The target is a Fusarium protein containing a glycan binding protein Y3-like domain, and the sequence shown may be just one domain of it. The site lies mainly on helices and adjoining loops.

Target sequence: MKLTSFLITIGASSAAAFPNTLHKRDCHESGVTWGAEKFLALQTAQEYCDGKINRPFTTAGQYINKCVNLSSNKKMDFFLRYDSEIPADGPPHAVEKNLCTEYFHREINGCDHGGRSSYPATEGAGALTFSADPNEGNCA

The starting design is an 84-residue minibinder with four helices: QPEFLSRLSPEDRRAYQAMQQFMESPDPDSPEARRNAEAFFAHQARQNGREDAIAQIRQAIEYVRRNGRASRYLERLLRRLEAQ

Here is the predicted structure of the unmutated complex.
């Protein structure tokens, strides 16, 4: 098995950073694809990363789920989870719009059937998990 | 070289980067935006067929319109593909 990532100590977050090469990606391998709705999915992620899905987080493990209809029989289920500790008496932690958009776009463009990726904390950003999935049907 | 990008075919990587750059562009009709849109939608036509690419171009035209803009290039591209 080929090693595919650099090992990095997250402690002080002071050594060489490997933000894009030290994440866990889990693409779905079957089921509904983005297909003809790929551009709309990308647009939806960009729109929601403007305060709808990247609202400030107050606790580790907190996440925001969204569902958006892409067509009459295809929907997008997506979420953003904040995985780092947040001091109880500290300010809420926001996820920057451009980072939010980029990482959802990776799931849409990188996983034909949708996927989920986790990213370790880096200098200036907490650990995060992004998921975007095309599914049959309509949002509830 | 991020692991994410290395797992994409060269063709898929170019299309991914083109779409990202198109969506970040302040002018959807700039020479750069036109090249990026062409690259992405041509890729979609090859991968998913002409009808899927047409549907996505219509989505992009609506996206541009909702942001108070227009793209003459996207409208011409749509007509070109529909005429085939």
């Amino acid at each position: 098995m080929k090693l595919t990532s650099f090992l990095i100590t997250i402690g002080a977050s002071s050594a060489a950073a490997f933000p894009n090469t030290l994440h866990k990606r889990d693409c779905h391998e079957s089921g509904v694809t983005w297909g003809a709705e790929k551009f709309l999915a990308l647009q939806t992620a960009q729109e929601y990363c403007d305060g709808k899905i990247n609202r400030p987080f107050t606790t580790a493990g907190q996440y925001i789920n969204k569902c958006v209809n892409l067509s009459s029989n295809k929907k997008m289920d997506f979420f953003l989870r904040y995985d780092s500790e947040i001091p109880a008496d500290g300010p809420p932690h926001a996820v920057e719009k451009n980072l939010c958009t980029e990482y959802f776009h990776r799931e849409i463009n990188g996983c034909d059937h949708g996927g989920r990726s986790s990213y370790p904390a880096t200098e200036g950003a907490g650990a995060l998990t992004f998921s975007a999935d095309p599914n049959e049907g309509n949002c509830a | 070289q991020p692991e994410f990008l290395s797992r994409l075919s060269p063709e898929d990587r170019r299309a991914y980067q083109a779409m990202q750059q198109f969506m970040e562009s302040p002018d959807p009709d700039s020479p750069e935006a036109r090249r990026n849109a062409e690259a992405f939608f041509a890729h979609q036509a090859r991968q998913n067929g002409r009808e899927d690419a047409i549907a996505q171009i219509r989505q992009a035209i609506e996206y541009v319109r909702r942001n108070g803009r227009a793209s003459r290039y996207l409208e011409r591209l749509l007509r070109r593909l529909e005429a085939q």

All structures and outcomes here are predicted by a model, with no experimental test behind them.

Q: Binder Gln44, in helix 3, only grazes target Lys38. What does p.Gln44Glu do?

A: The variant ranks far better than the start and becomes the current lead. Glu44 lies against Lys38 and forms a salt bridge with it, so adding a complementary charge probably explains much of the gain. Binder Arg66 also gains a salt bridge to target Glu47, while binder Met23 loses its backbone hydrogen bond to target Gln46.

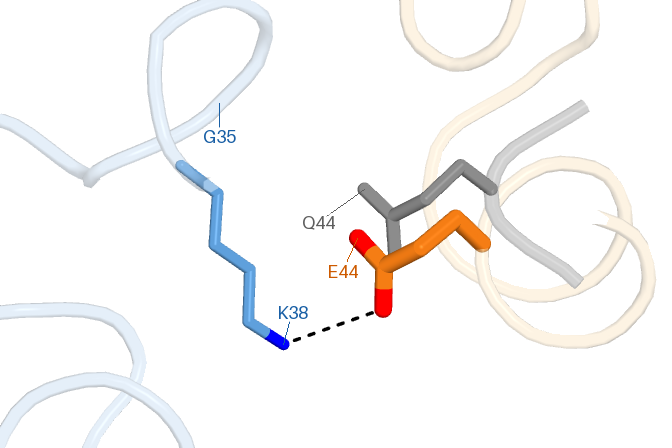
The p.Gln44Glu edit beside target Gly35 and Lys38, with the old side chain gray, the new one orange and target residues blue. Throughout, dashed lines are the polar contacts of just the one model drawn; the text follows the consensus of the predictions, so the two can differ.

Q: Binder Tyr16, in helix 2, hydrogen-bonds to the backbone of target Glu102 and rests on target His105 and Asn109. How does p.Tyr16His fare?

A: Computed binding goes up, and the edit is kept. His16 hydrogen-bonds to target Glu102 and Asn109 and touches His105 and Arg106. A smaller ring that can both donate and accept hydrogen bonds seems to suit this polar patch.

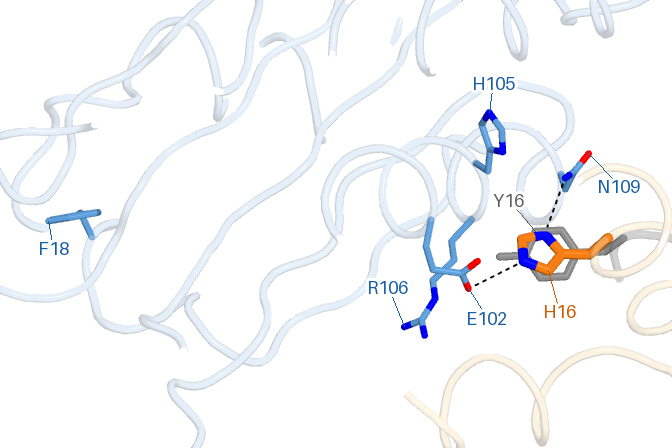
The p.Tyr16His edit with target Glu102, His105, Arg106 and Asn109.

Q: Binder Glu3, in helix 1, has no consistent target contact. What follows from p.Glu3Pro?

A: It ranks worse than the current lead and is dropped. Pro3 makes no lasting contact either, but binder Gln20 loses its hydrogen bond and packing with target His105. Proline's rigid backbone may disturb the start of the helix, though the link is unclear.

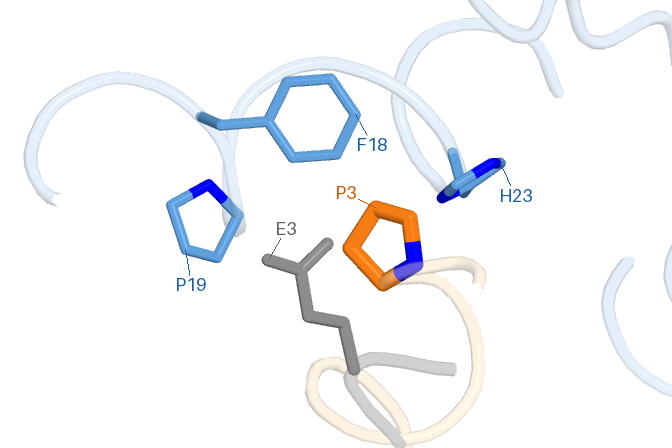
The p.Glu3Pro edit near target Phe18, Pro19 and His23.

Q: Binder Glu24, in helix 2, does not reliably reach the target. What about p.Glu24Asn?

A: The modelled interface improves, making this variant the current lead. Asn24 just brushes target Gln46, and binder Gln20 stops resting against target His105. A neutral amide may be the better neighbour for glutamine, but these contacts explain little.

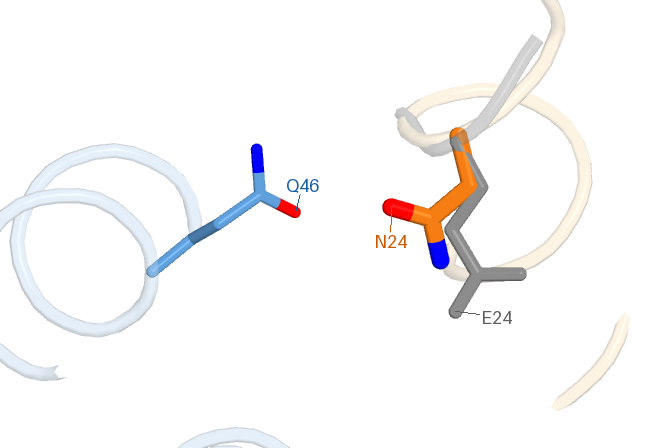
The p.Glu24Asn edit beside target Gln46.

Q: Binder Leu8, in a loop, lightly touches target Asn109 and Gly110. What comes of p.Leu8Ala?

A: The variant is expected to be a weaker binder and is set aside. Ala8 has no stable contact, the binder shifts, and its His16 loses the hydrogen bond to target Glu102 and packing with His105 and Arg106. Leucine's bulk may help hold this part of the binder in shape.

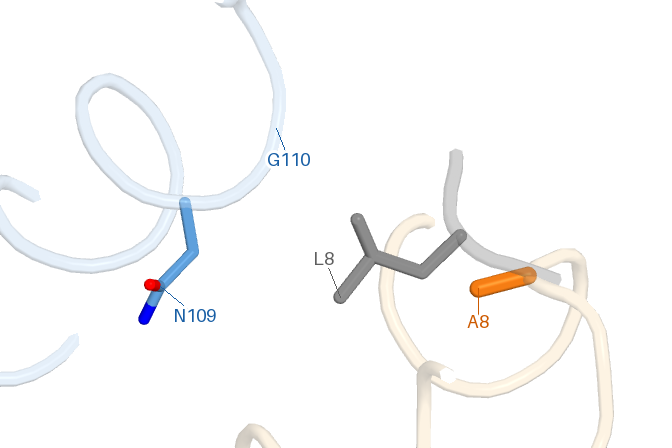
The p.Leu8Ala edit with target Asn109 and Gly110.

Q: In the current lead, binder Glu3 rests against target Asn20. How does p.Glu3Leu compare?

A: It ranks about the same, so Glu3 stays. The binder repositions, bringing Leu3 against target Asp26 and His28. The earlier loss at this position therefore probably reflects proline itself more than the missing charge.

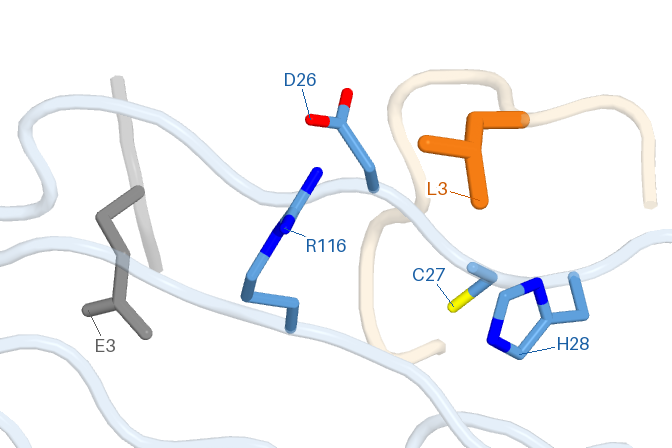
The p.Glu3Leu edit near target Asp26 and His28, with the old binder overlaid on the new pose.

Q: In helix 2, binder Met23 lies against target Phe39, Leu42, Gln43 and Gln46, and binder Asn24 skims Gln46. What happens with p.Met23Gln plus p.Asn24Tyr?

A: The pair is predicted to bind much more weakly and is discarded. Gln23 hydrogen-bonds to target His105 and the Leu42 backbone and still touches Gln43 and Gln46, but leaves Phe39. Tyr24 reaches target Asn98. Putting a polar group on a hydrophobic patch is a plausible cost, though neither edit is tried alone.

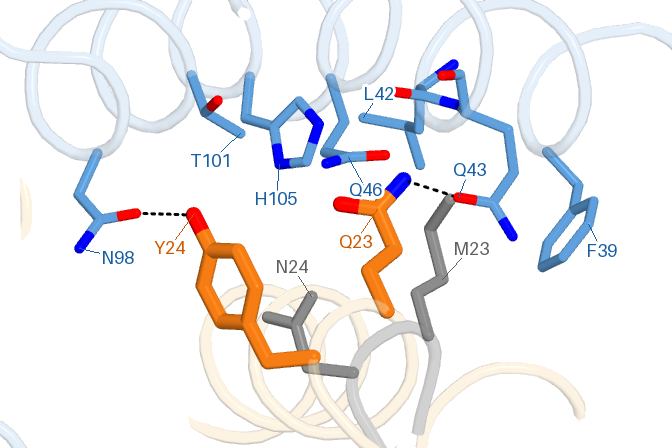
The p.Met23Gln and p.Asn24Tyr edits with target Phe39, Leu42, Gln46, Asn98 and His105.

Q: Binder Met19, in helix 2, touches target Leu42 and His105. Binder Tyr63, in helix 4, meets target Phe39 and Gln43 and hydrogen-bonds to Gln46. What do p.Met19Ser and p.Tyr63Phe do together?

A: This variant ranks better and takes over as the current lead. Ser19 hydrogen-bonds to target Asn109, while Phe63 keeps the ring contacts without the hydroxyl's bond. The binder shifts: its Asn24 now hydrogen-bonds to target Gln46, and its Gln20 and Met23 settle against target His105. The smaller serine may let helix 2 fit more closely, but the credit cannot be divided between the edits.

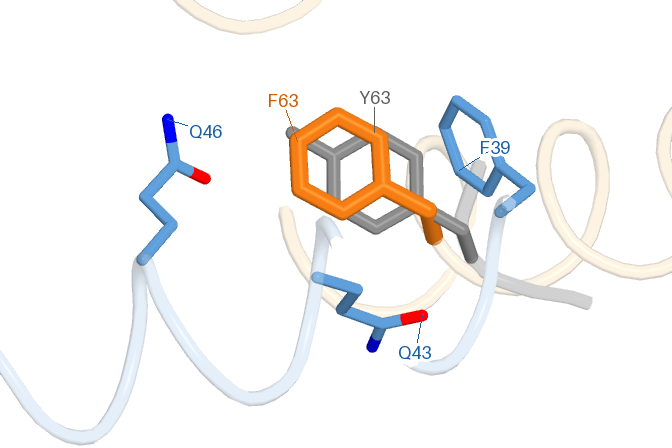
The p.Tyr63Phe edit with target Phe39, Gln43 and Gln46.

Q: Binder Ala55, in helix 4, sits against target Ala36. What is the effect of p.Ala55Ser?

A: Computed binding is essentially unchanged, and Ala55 remains. Ser55 keeps the contact and adds a hydrogen bond to the target Ala36 backbone, which may merely replace a bond to water.

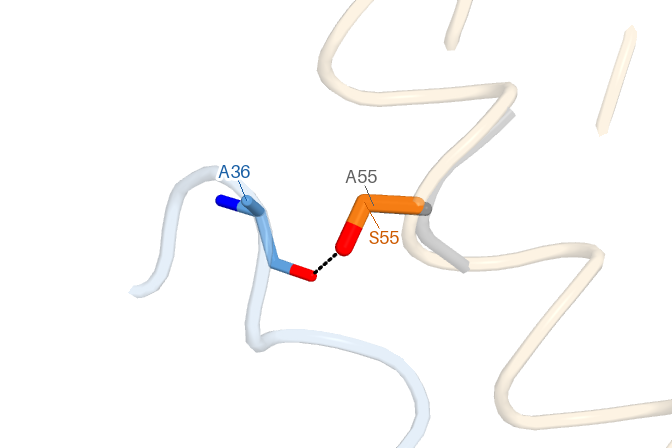
The p.Ala55Ser edit beside target Ala36.

Q: Binder Phe40, in helix 3, leans on target Leu42. Where does p.Phe40Asn lead?

A: It ranks far worse and is rejected. The model cannot place this variant with confidence, so its contacts are unknown. A small polar amide probably cannot replace the ring's hydrophobic packing, against the target or within the binder.

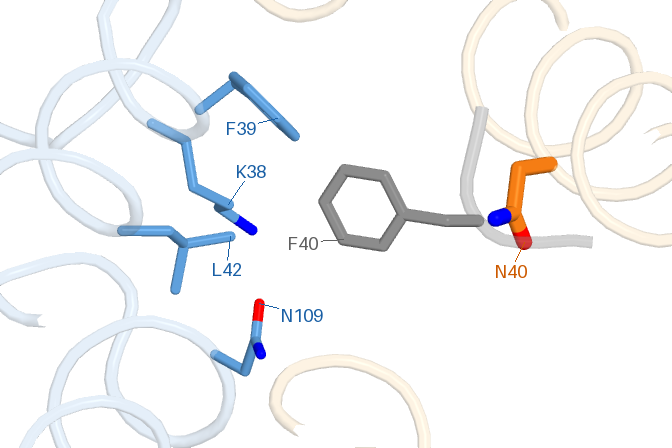
The p.Phe40Asn edit near target Phe39 and Leu42, with the variant overlaid on the earlier design's pose.

Q: Binder Glu62, in helix 4, makes no persistent target contact. How does p.Glu62Asn turn out?

A: The ranking hardly moves, and the current lead stands. The binding position shifts, but Asn62 also stays clear of the target, which probably explains the tolerance.

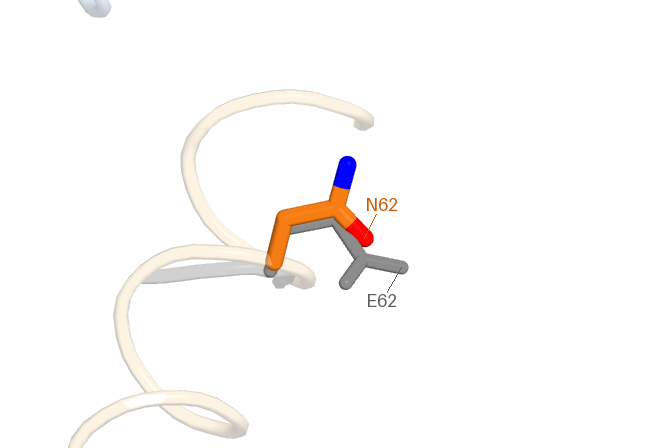
The p.Glu62Asn edit, with no target residue near enough to draw.

Q: Binder Phe4, in helix 1, touches target Leu22 and Arg25, and binder Glu44 lies along target Lys38 in a salt bridge. What results from p.Phe4Leu with p.Glu44Asp?

A: The modelled interface deteriorates sharply, so neither is kept. In a shifted pose, Leu4 meets target Arg106, and Asp44 retains the salt bridge without the packing. Binder Phe41 loses target Phe39, and binder Asn24 loses its bond to target Gln46. The lost ring, the shorter acid or both could be responsible.

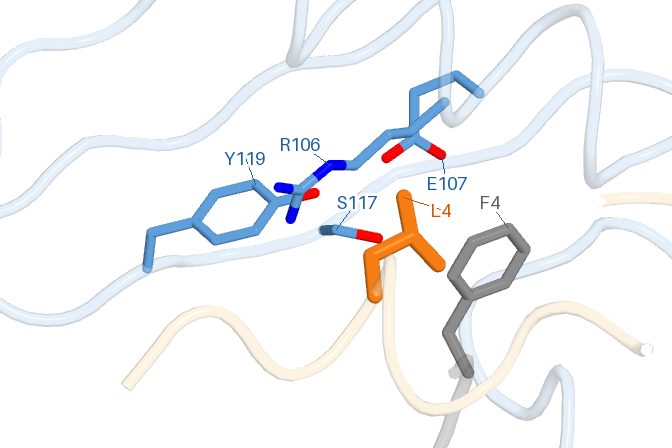
The p.Phe4Leu edit near target Arg106, Glu107 and Tyr119, with the old binder overlaid on the new pose.

Q: Binder Gln56, in helix 4, contacts target Lys38 and Phe39 and hydrogen-bonds to the Phe39 backbone. What does p.Gln56Arg bring?

A: Computed binding goes down steeply, and Gln56 stays. Arg56 leaves target Phe39, bonding to the Gly35 backbone and touching Ala36 and Lys38. The binder moves, and its Asn24 no longer bonds to target Gln46. Arginine is probably too long here, and it puts a positive charge beside a lysine.

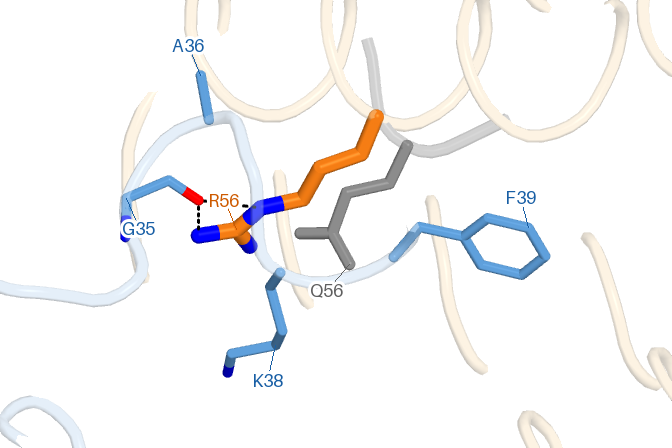
The p.Gln56Arg edit with target Gly35, Ala36, Lys38 and Phe39.

Q: Binder Ala55 still rests on target Ala36. How does p.Ala55Asp do?

A: It ranks level with the current lead and is not adopted. Asp55 touches the same residue despite a shift in pose. As with serine, the result suggests an exposed position that accepts small polar groups.

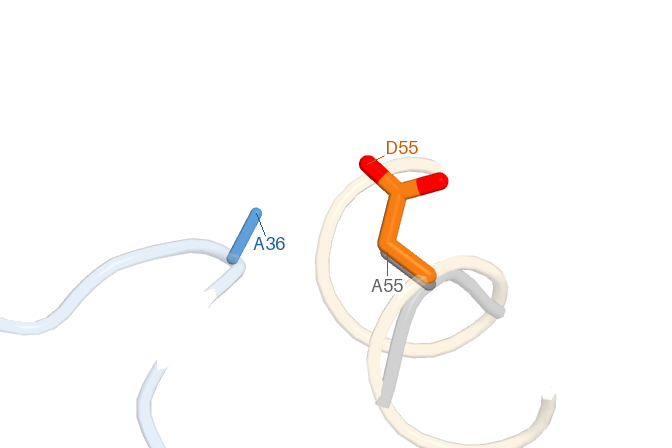
The p.Ala55Asp edit beside target Ala36.

Q: Neither binder Pro2, in helix 1, nor binder Gln47, in helix 3, holds a target contact. What of p.Pro2Asp with p.Gln47Arg?

A: The pair is predicted to bind about as tightly as the current lead, which is retained. With the binder repositioned, Asp2 forms a salt bridge to target Arg106, and Arg47 forms one to target Asp112. Arg47 also approaches the like-charged target Lys38, so gains and costs may cancel.

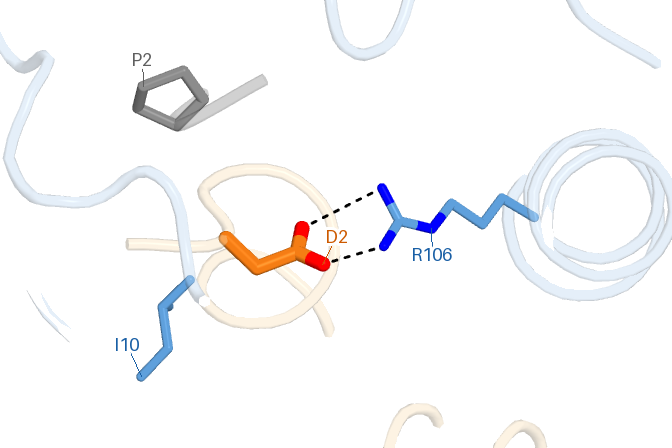
The p.Pro2Asp edit near target Ile10 and Arg106, with the old binder overlaid on the new pose.

Q: Binder Leu8 now only grazes target Gly110. What does p.Leu8Ile do?

A: Computed binding holds steady, and Leu8 is kept. The pose changes, and Ile8 has no regular target contact. Since alanine also lacks contact yet ranks worse, hydrophobic bulk within the binder probably matters more here than touching the target.

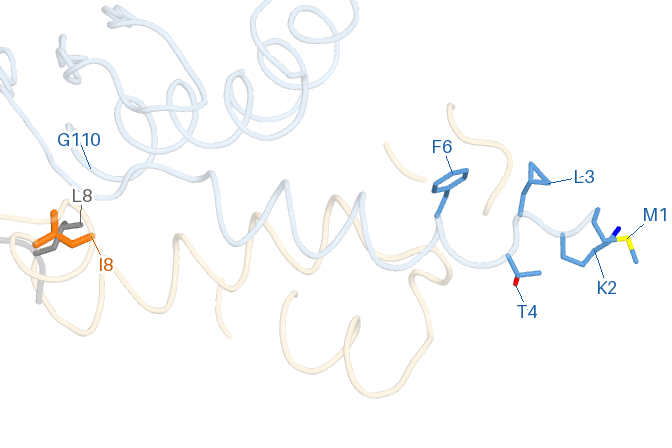
The p.Leu8Ile edit near target Phe6 and Gly110.

The best design overall carries p.Tyr16His, p.Met19Ser, p.Glu24Asn, p.Gln44Glu and p.Tyr63Phe. It ranks far better than the start, and its interface is predicted with confidence.

Final sequence: QPEFLSRLSPEDRRAHQASQQFMNSPDPDSPEARRNAEAFFAHEARQNGREDAIAQIRQAIEFVRRNGRASRYLERLLRRLEAQ

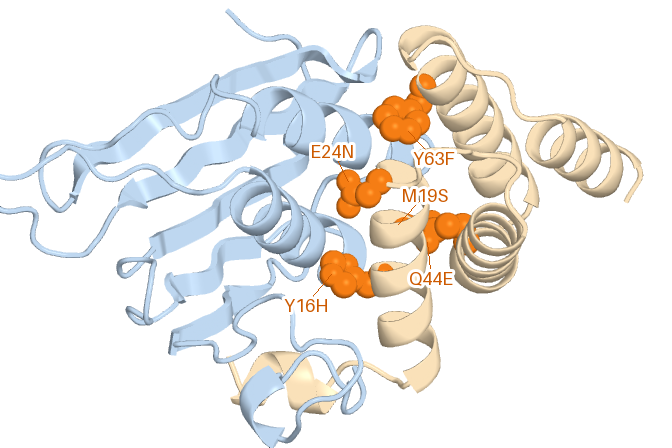
The final complex, with the target pale blue, the binder pale orange and side chains that differ from the start as orange spheres.

Q: What does this target want from a binder?

A: The predictions favor hydrophobic cover for target Phe39 and Leu42, supplied by binder Phe22, Met23, Phe40, Phe41, Ala60 and Phe63. Beside it, they favor glutamate at binder position 44 to pair with target Lys38, and glutamine at 56 to bond to the target Phe39 backbone, with binder Gln59 making further backbone bonds nearby.

Target Glu102, His105, Asn109 and Gln46 appear to suit compact hydrogen-bonding partners, here binder His16, Ser19, Gln20 and Asn24. Binder position 8 seems to need hydrophobic bulk, while 55 and 62 tolerate the polar replacements tried.

The predictions disfavor proline at binder position 3, alanine at 8, asparagine at 40 and arginine at 56. They also disfavor Gln23 with Tyr24, and Leu4 with Asp44, though only as pairs. An added hydrogen bond or salt bridge at the rim does not necessarily raise predicted affinity.